Student: The target is a DUF6795 domain-containing protein from Bowmanella.

Target sequence: MGFFKKCMFSAVEGTVLSDGKPVEGVKVKRRYLWGAAEEEKIDYTTTNSAGRFSFPALYSSSLSVSLLPLHEAGVNQYIIFEYDNKEFDGWSFRKRNYELGGEKGESPLNLVCDLTSSAQINEDGGYLEDYYGVCKVVK

Starting minibinder: GPVMEQFQRLKDSGEDDVLFAKIREFGRLAGAEALADRIIAFAKKTDDAHKFLFHVMMNATDTQLKTFHEVFQ

All structures and binding outcomes here come from prediction, not measurement.

The first swap is K66Q, in the binder's helix 5, where the lysine rests against target Y127. What happens?

Tutor: The calculation is indifferent, so the starting design remains the reference, the best design so far and the basis for the next variant. Glutamine also rests against Y127, which suggests that this contact does not need a positive charge.

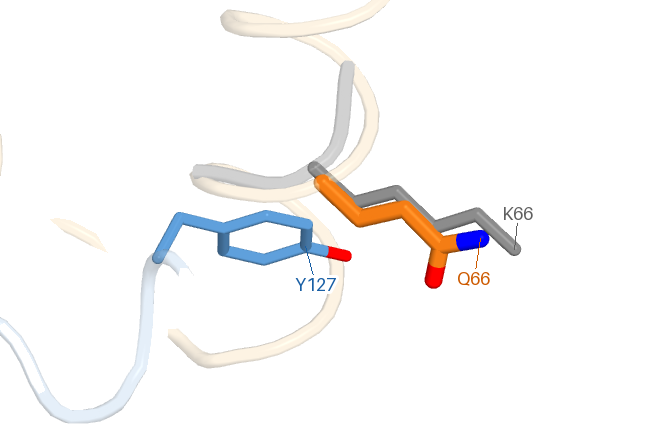
K66Q beside target Y127, with the old side chain in gray, the new one in orange and the target in blue. Only one of the repeated predictions is pictured each time, with dashes for its possible hydrogen bonds; the text follows the consensus of the predictions, so the two can differ.

Student: In helix 4, binder F54 lies against target Y78, S92 and Y132. How does F54H fare?

Tutor: It is favored by the calculation and becomes the reference. Histidine gives up Y78 but stays against S92 and Y132, and adds a hydrogen bond to S92. A ring with polar nitrogens probably suits a site that offers a serine hydroxyl beside an aromatic surface.

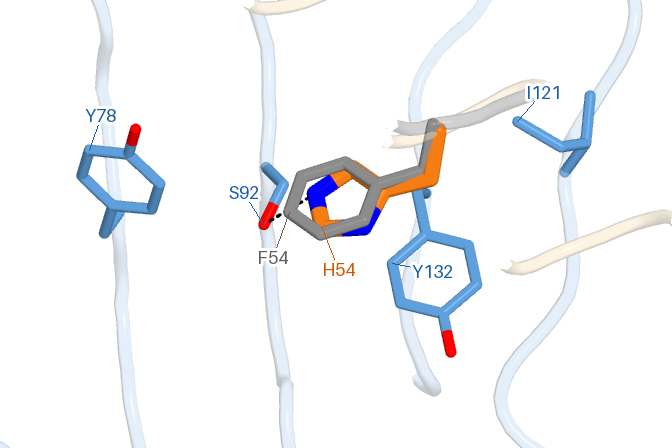
F54H with target Y78, S92, I121 and Y132.

Student: Binder A60, in the loop between helices 4 and 5, now makes backbone hydrogen bonds to target R94 and R96. What about A60Y?

Tutor: The calculation strongly disfavors it. Both bonds survive, but the tyrosine finds no new partner, and binder M57 loses touch with target I121. The loop may accommodate a bulky ring poorly.

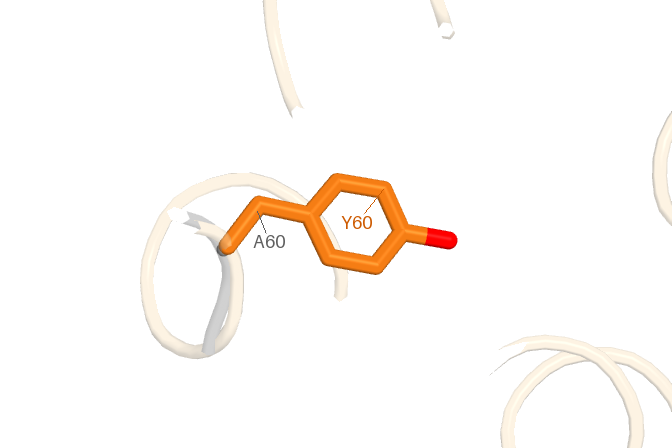
A60Y, with no target residue near enough to be shown.

Student: Binder M57 in helix 4 touches target I121, D130 and Y131, and its backbone bonds to R96. What does M57H do?

Tutor: This variant is disfavored. Histidine keeps R96 and D130, and both touches target Y127 and bonds to its backbone. However, it leaves I121 and Y131, and binder A60 loses its bond to target R94. A flexible, nonpolar chain seems to fit better than a polar ring.

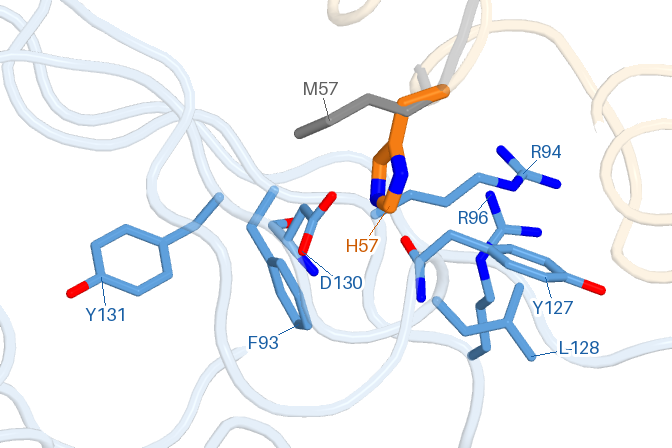
M57H among target R94, R96, Y127, D130 and Y131.

Student: Also in helix 4, binder H50 leans on target Q120 and hydrogen-bonds to the backbone of I121. How does H50F compare?

Tutor: It is heavily disfavored by the calculation. Phenylalanine contacts Q120, I121 and Y132, but its ring cannot form the hydrogen bond. The added nonpolar contact apparently does not make up for that loss.

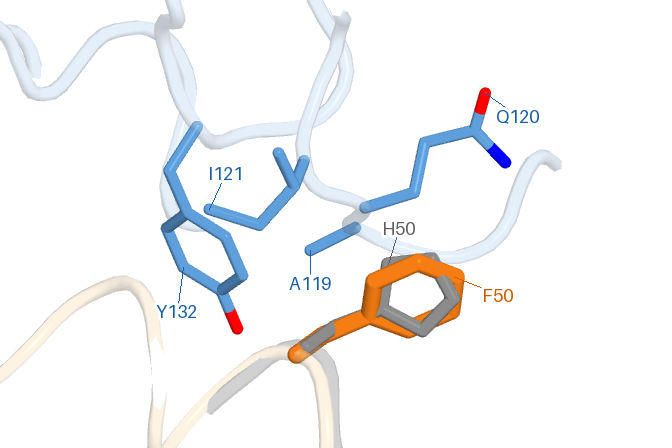
H50F with target A119, Q120, I121 and Y132.

Student: Binder M58, late in helix 4, lies across target strand residues N76, Y78, S92, F93 and R94, with a backbone bond to N76. What comes of M58V?

Tutor: The calculation has no real preference, so methionine stays. Valine only grazes Y78 and S92. Binder M57 loses its bond to target R96 and its contact with Y131, and binder A60 its bond to R94, while binder D62 gains a salt bridge to R94. The contacts do not explain why so much loss is tolerated.

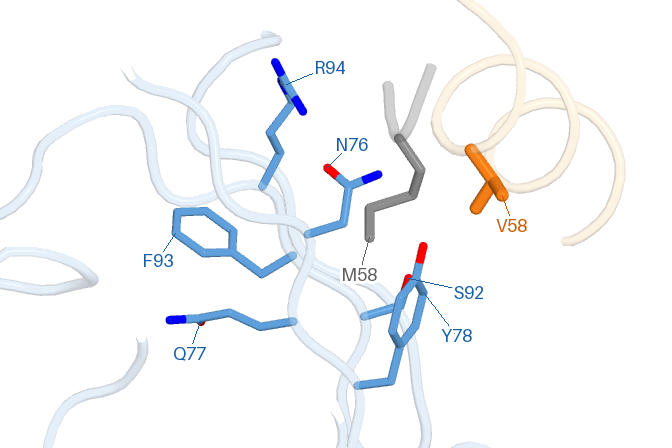
M58V facing target N76, Y78, S92, F93 and R94.

Student: And M58A, at that same patch?

Tutor: That swap is disfavored. Alanine has no lasting contact with the target, and its neighbors undergo the same changes as with valine. Perhaps valine's light touch preserves something that a lone methyl group cannot.

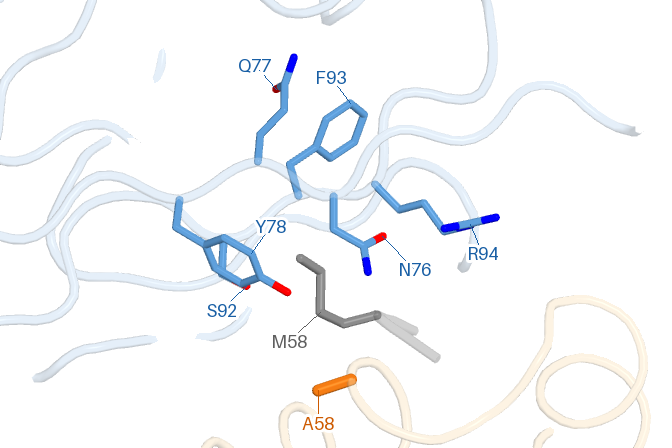
M58A with target N76, Y78, S92, F93 and R94.

Student: In helix 5, binder L65 sits against target Y127. What is the result of L65Y?

Tutor: It comes out about level, and the reference is unchanged. Tyrosine still meets Y127, so there seems to be room for a ring. Binder M57 and A60 lose their backbone bonds to target R96 and R94 respectively, and binder M58 leaves R94, with no evident net cost.

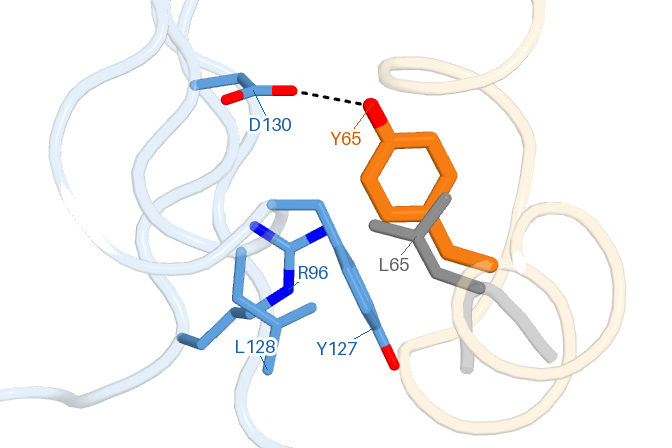
L65Y near target R96, Y127, L128 and D130.

Student: Binder L53 in helix 4 contacts target I121. What happens with L53T?

Tutor: The calculation disfavors it. Threonine still reaches I121, while binder L65 gains target L128 and binder D62 stops resting on target E72. Being smaller, more polar and less suited to a helix, threonine is probably a poorer partner for the isoleucine.

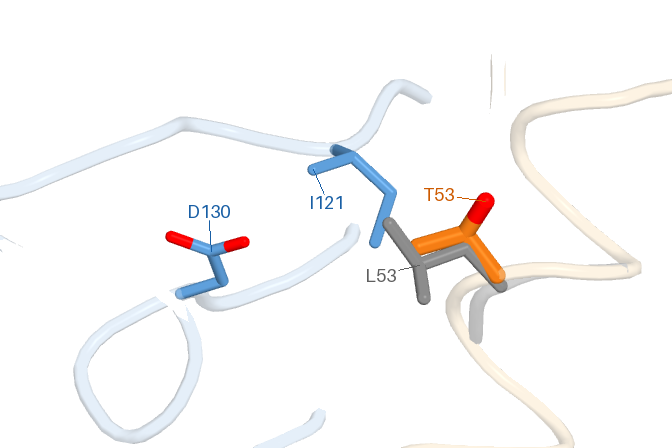
L53T beside target I121 and D130.

Student: What if L53F puts a larger side chain against I121?

Tutor: That is disfavored too. Phenylalanine touches target I121 and D130, binder H50 gains contact with I121, and binder L65 with L128. More contact does not ensure a better prediction: with threonine also behind, leucine's size and shape may be what matters.

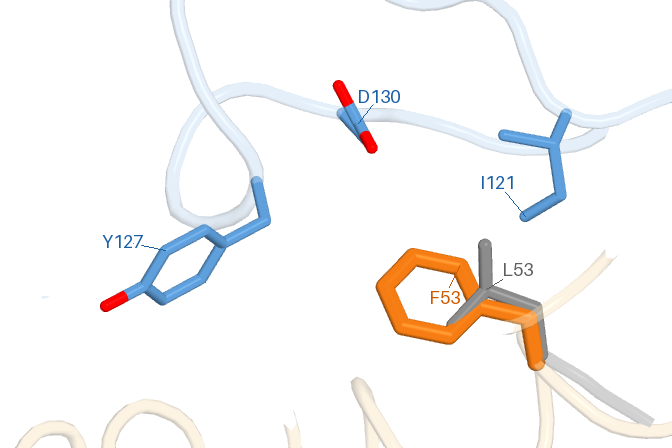
L53F with target I121, Y127 and D130.

Student: Back at binder M58, spread over the target strands from N76 to R94, how does M58L do?

Tutor: Leucine is disfavored by the calculation. It makes backbone bonds to target N76 and R94, but lies only against N76 and Y78. Binder M57 also loses target I121 and Y131, and binder D62 no longer rests on E72. Its shape may unsettle the neighbors, but reduced reach alone cannot be the reason, since valine is tolerated.

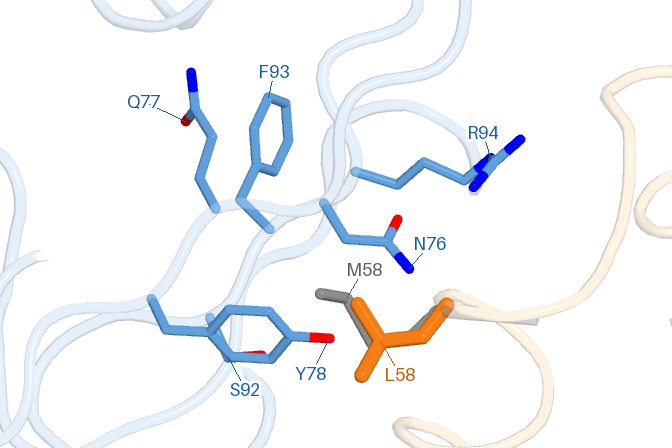
M58L opposite target N76, Y78, S92, F93 and R94.

Student: Binder H69 in helix 5 touches target Y127. What about H69Q?

Tutor: It is disfavored by a wide margin. Glutamine still touches Y127, although binder M57 loses target Y131 and binder A60 its bond to R94. Histidine may provide a ring-to-ring fit that an amide cannot, but the contacts alone do not account for so large a drop.

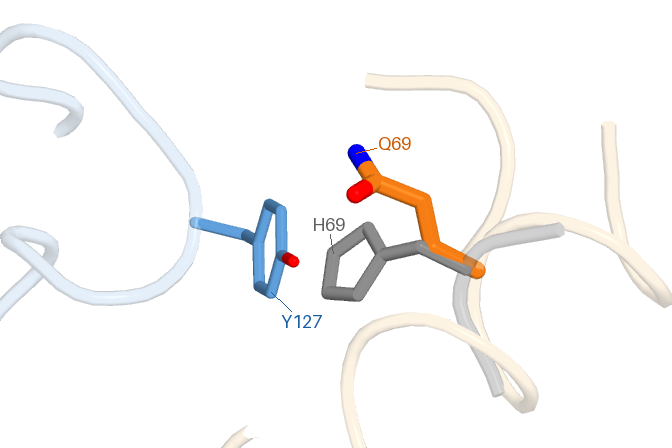
H69Q next to target Y127.

Student: Early in helix 5, binder D62 touches target E72, R96 and L128. It forms a salt bridge with R96, but sits near the like charge of E72. What does D62E bring?

Tutor: The calculation favors it, so the reference now carries F54H and D62E. Glutamate stays against R96 and L128 without the salt bridge, and trades its packing against E72 for a backbone hydrogen bond, though the like charges remain close. Binder T63 also gains backbone and side-chain hydrogen bonds to E72. The longer side chain may let this end of the helix settle against the target loop.

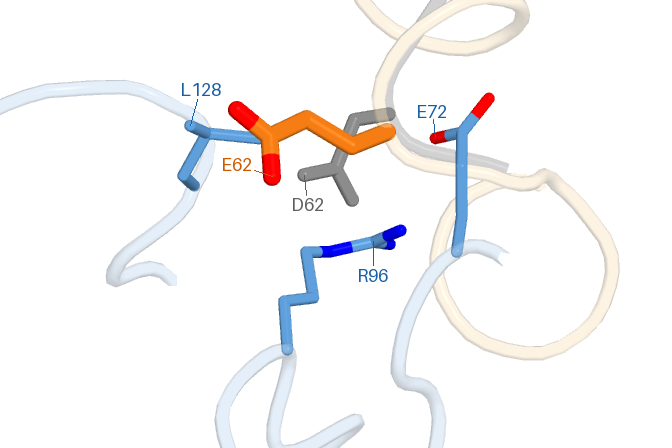
D62E with target E72, R96 and L128.

Student: In this reference, binder M57 touches target D130 and Y131 and keeps its backbone bond to R96. How does M57L fare?

Tutor: It is neither favored nor disfavored, and is not carried forward. Leucine retains R96 and D130 but not Y131, while binder T61 gains a hydrogen bond to target E72. Set beside the histidine variant, this suggests that an aliphatic chain suits the position.

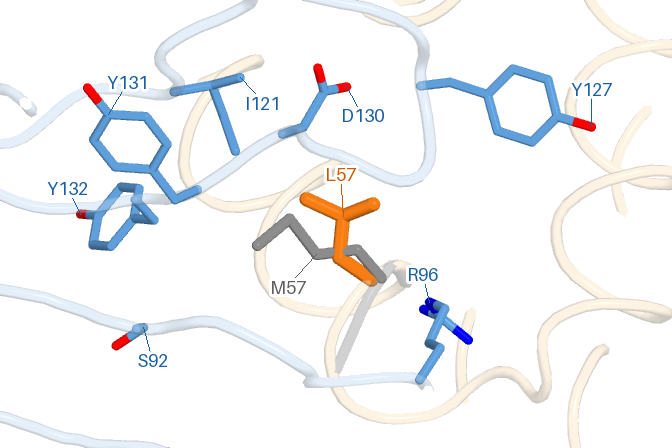
M57L among target R96, I121, Y127, D130 and Y131.

Student: Binder L65 still rests on target Y127. What happens with its isomer, in L65I?

Tutor: The calculation sharply disfavors it. Isoleucine touches both Y127 and L128, but binder H54 loses its hydrogen bond to target S92, and binder T63 its backbone bond to E72. Branching right next to the backbone may strain helix 5 and shift the binder enough to disturb those bonds.

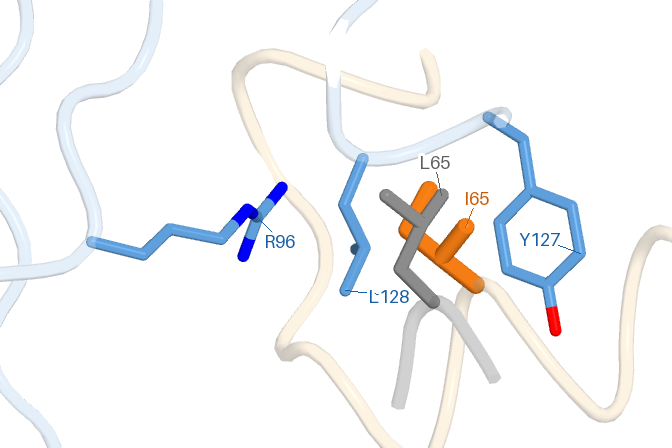
L65I near target R96, Y127 and L128.

Student: And L65F, at the same contact with Y127?

Tutor: The calculation finds little difference, so leucine stays. Phenylalanine keeps the Y127 contact. Like leucine and tyrosine, it branches farther from the backbone than isoleucine, which fits the idea that the branch point matters more than bulk.

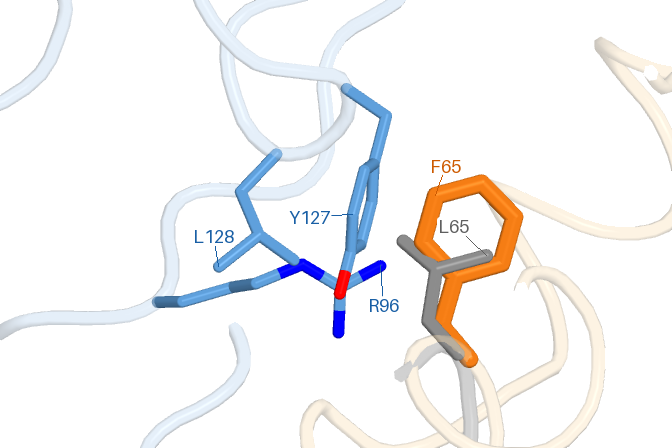
L65F with target R96, Y127 and L128.

Student: Which design is best overall?

Tutor: The one with F54H and D62E. It is strongly favored over the start, and its interface is predicted with confidence.

Final sequence: GPVMEQFQRLKDSGEDDVLFAKIREFGRLAGAEALADRIIAFAKKTDDAHKFLHHVMMNATETQLKTFHEVFQ

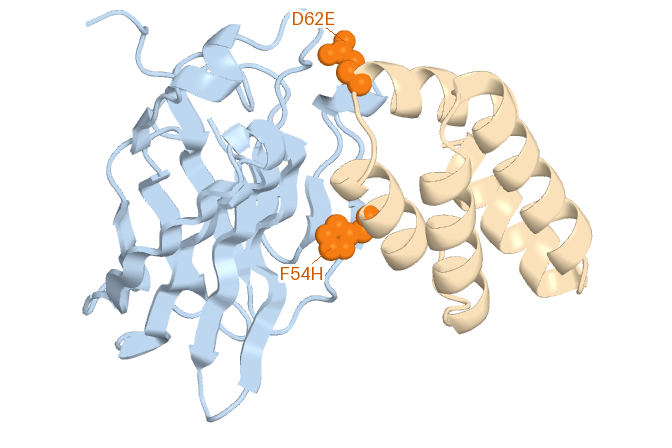
The final complex, with the target in pale blue, the binder in pale orange, and binder H54 and E62 as orange spheres.

Student: What does this target want from a binder?

Tutor: Along binder helix 4, the predictions favor a mix of polar rings and nonpolar chains. Histidines at 50 and 54 hydrogen-bond to the target's I121 backbone and to S92, and both outdo phenylalanine. Leucine at 53 suits target I121, and methionine or leucine at 57 lies against D130. Methionine at 58 covers the strands around target Y78 and F93, although valine does about as well.

In the binder's loop and helix 5, they favor alanine at 60, whose backbone bonds to target R94 and R96, and glutamate at 62, which joins binder T63 in bonding to target E72. Against target Y127, they favor histidine at 69 and leucine or an aromatic ring at 65, while 66 takes lysine or glutamine.

The predictions argue against phenylalanine at 50, threonine or phenylalanine at 53, histidine at 57, alanine or leucine at 58, tyrosine at 60, isoleucine at 65 and glutamine at 69. Overall, they appear to favor well-placed hydrogen bonds and matching shapes over simply adding contact.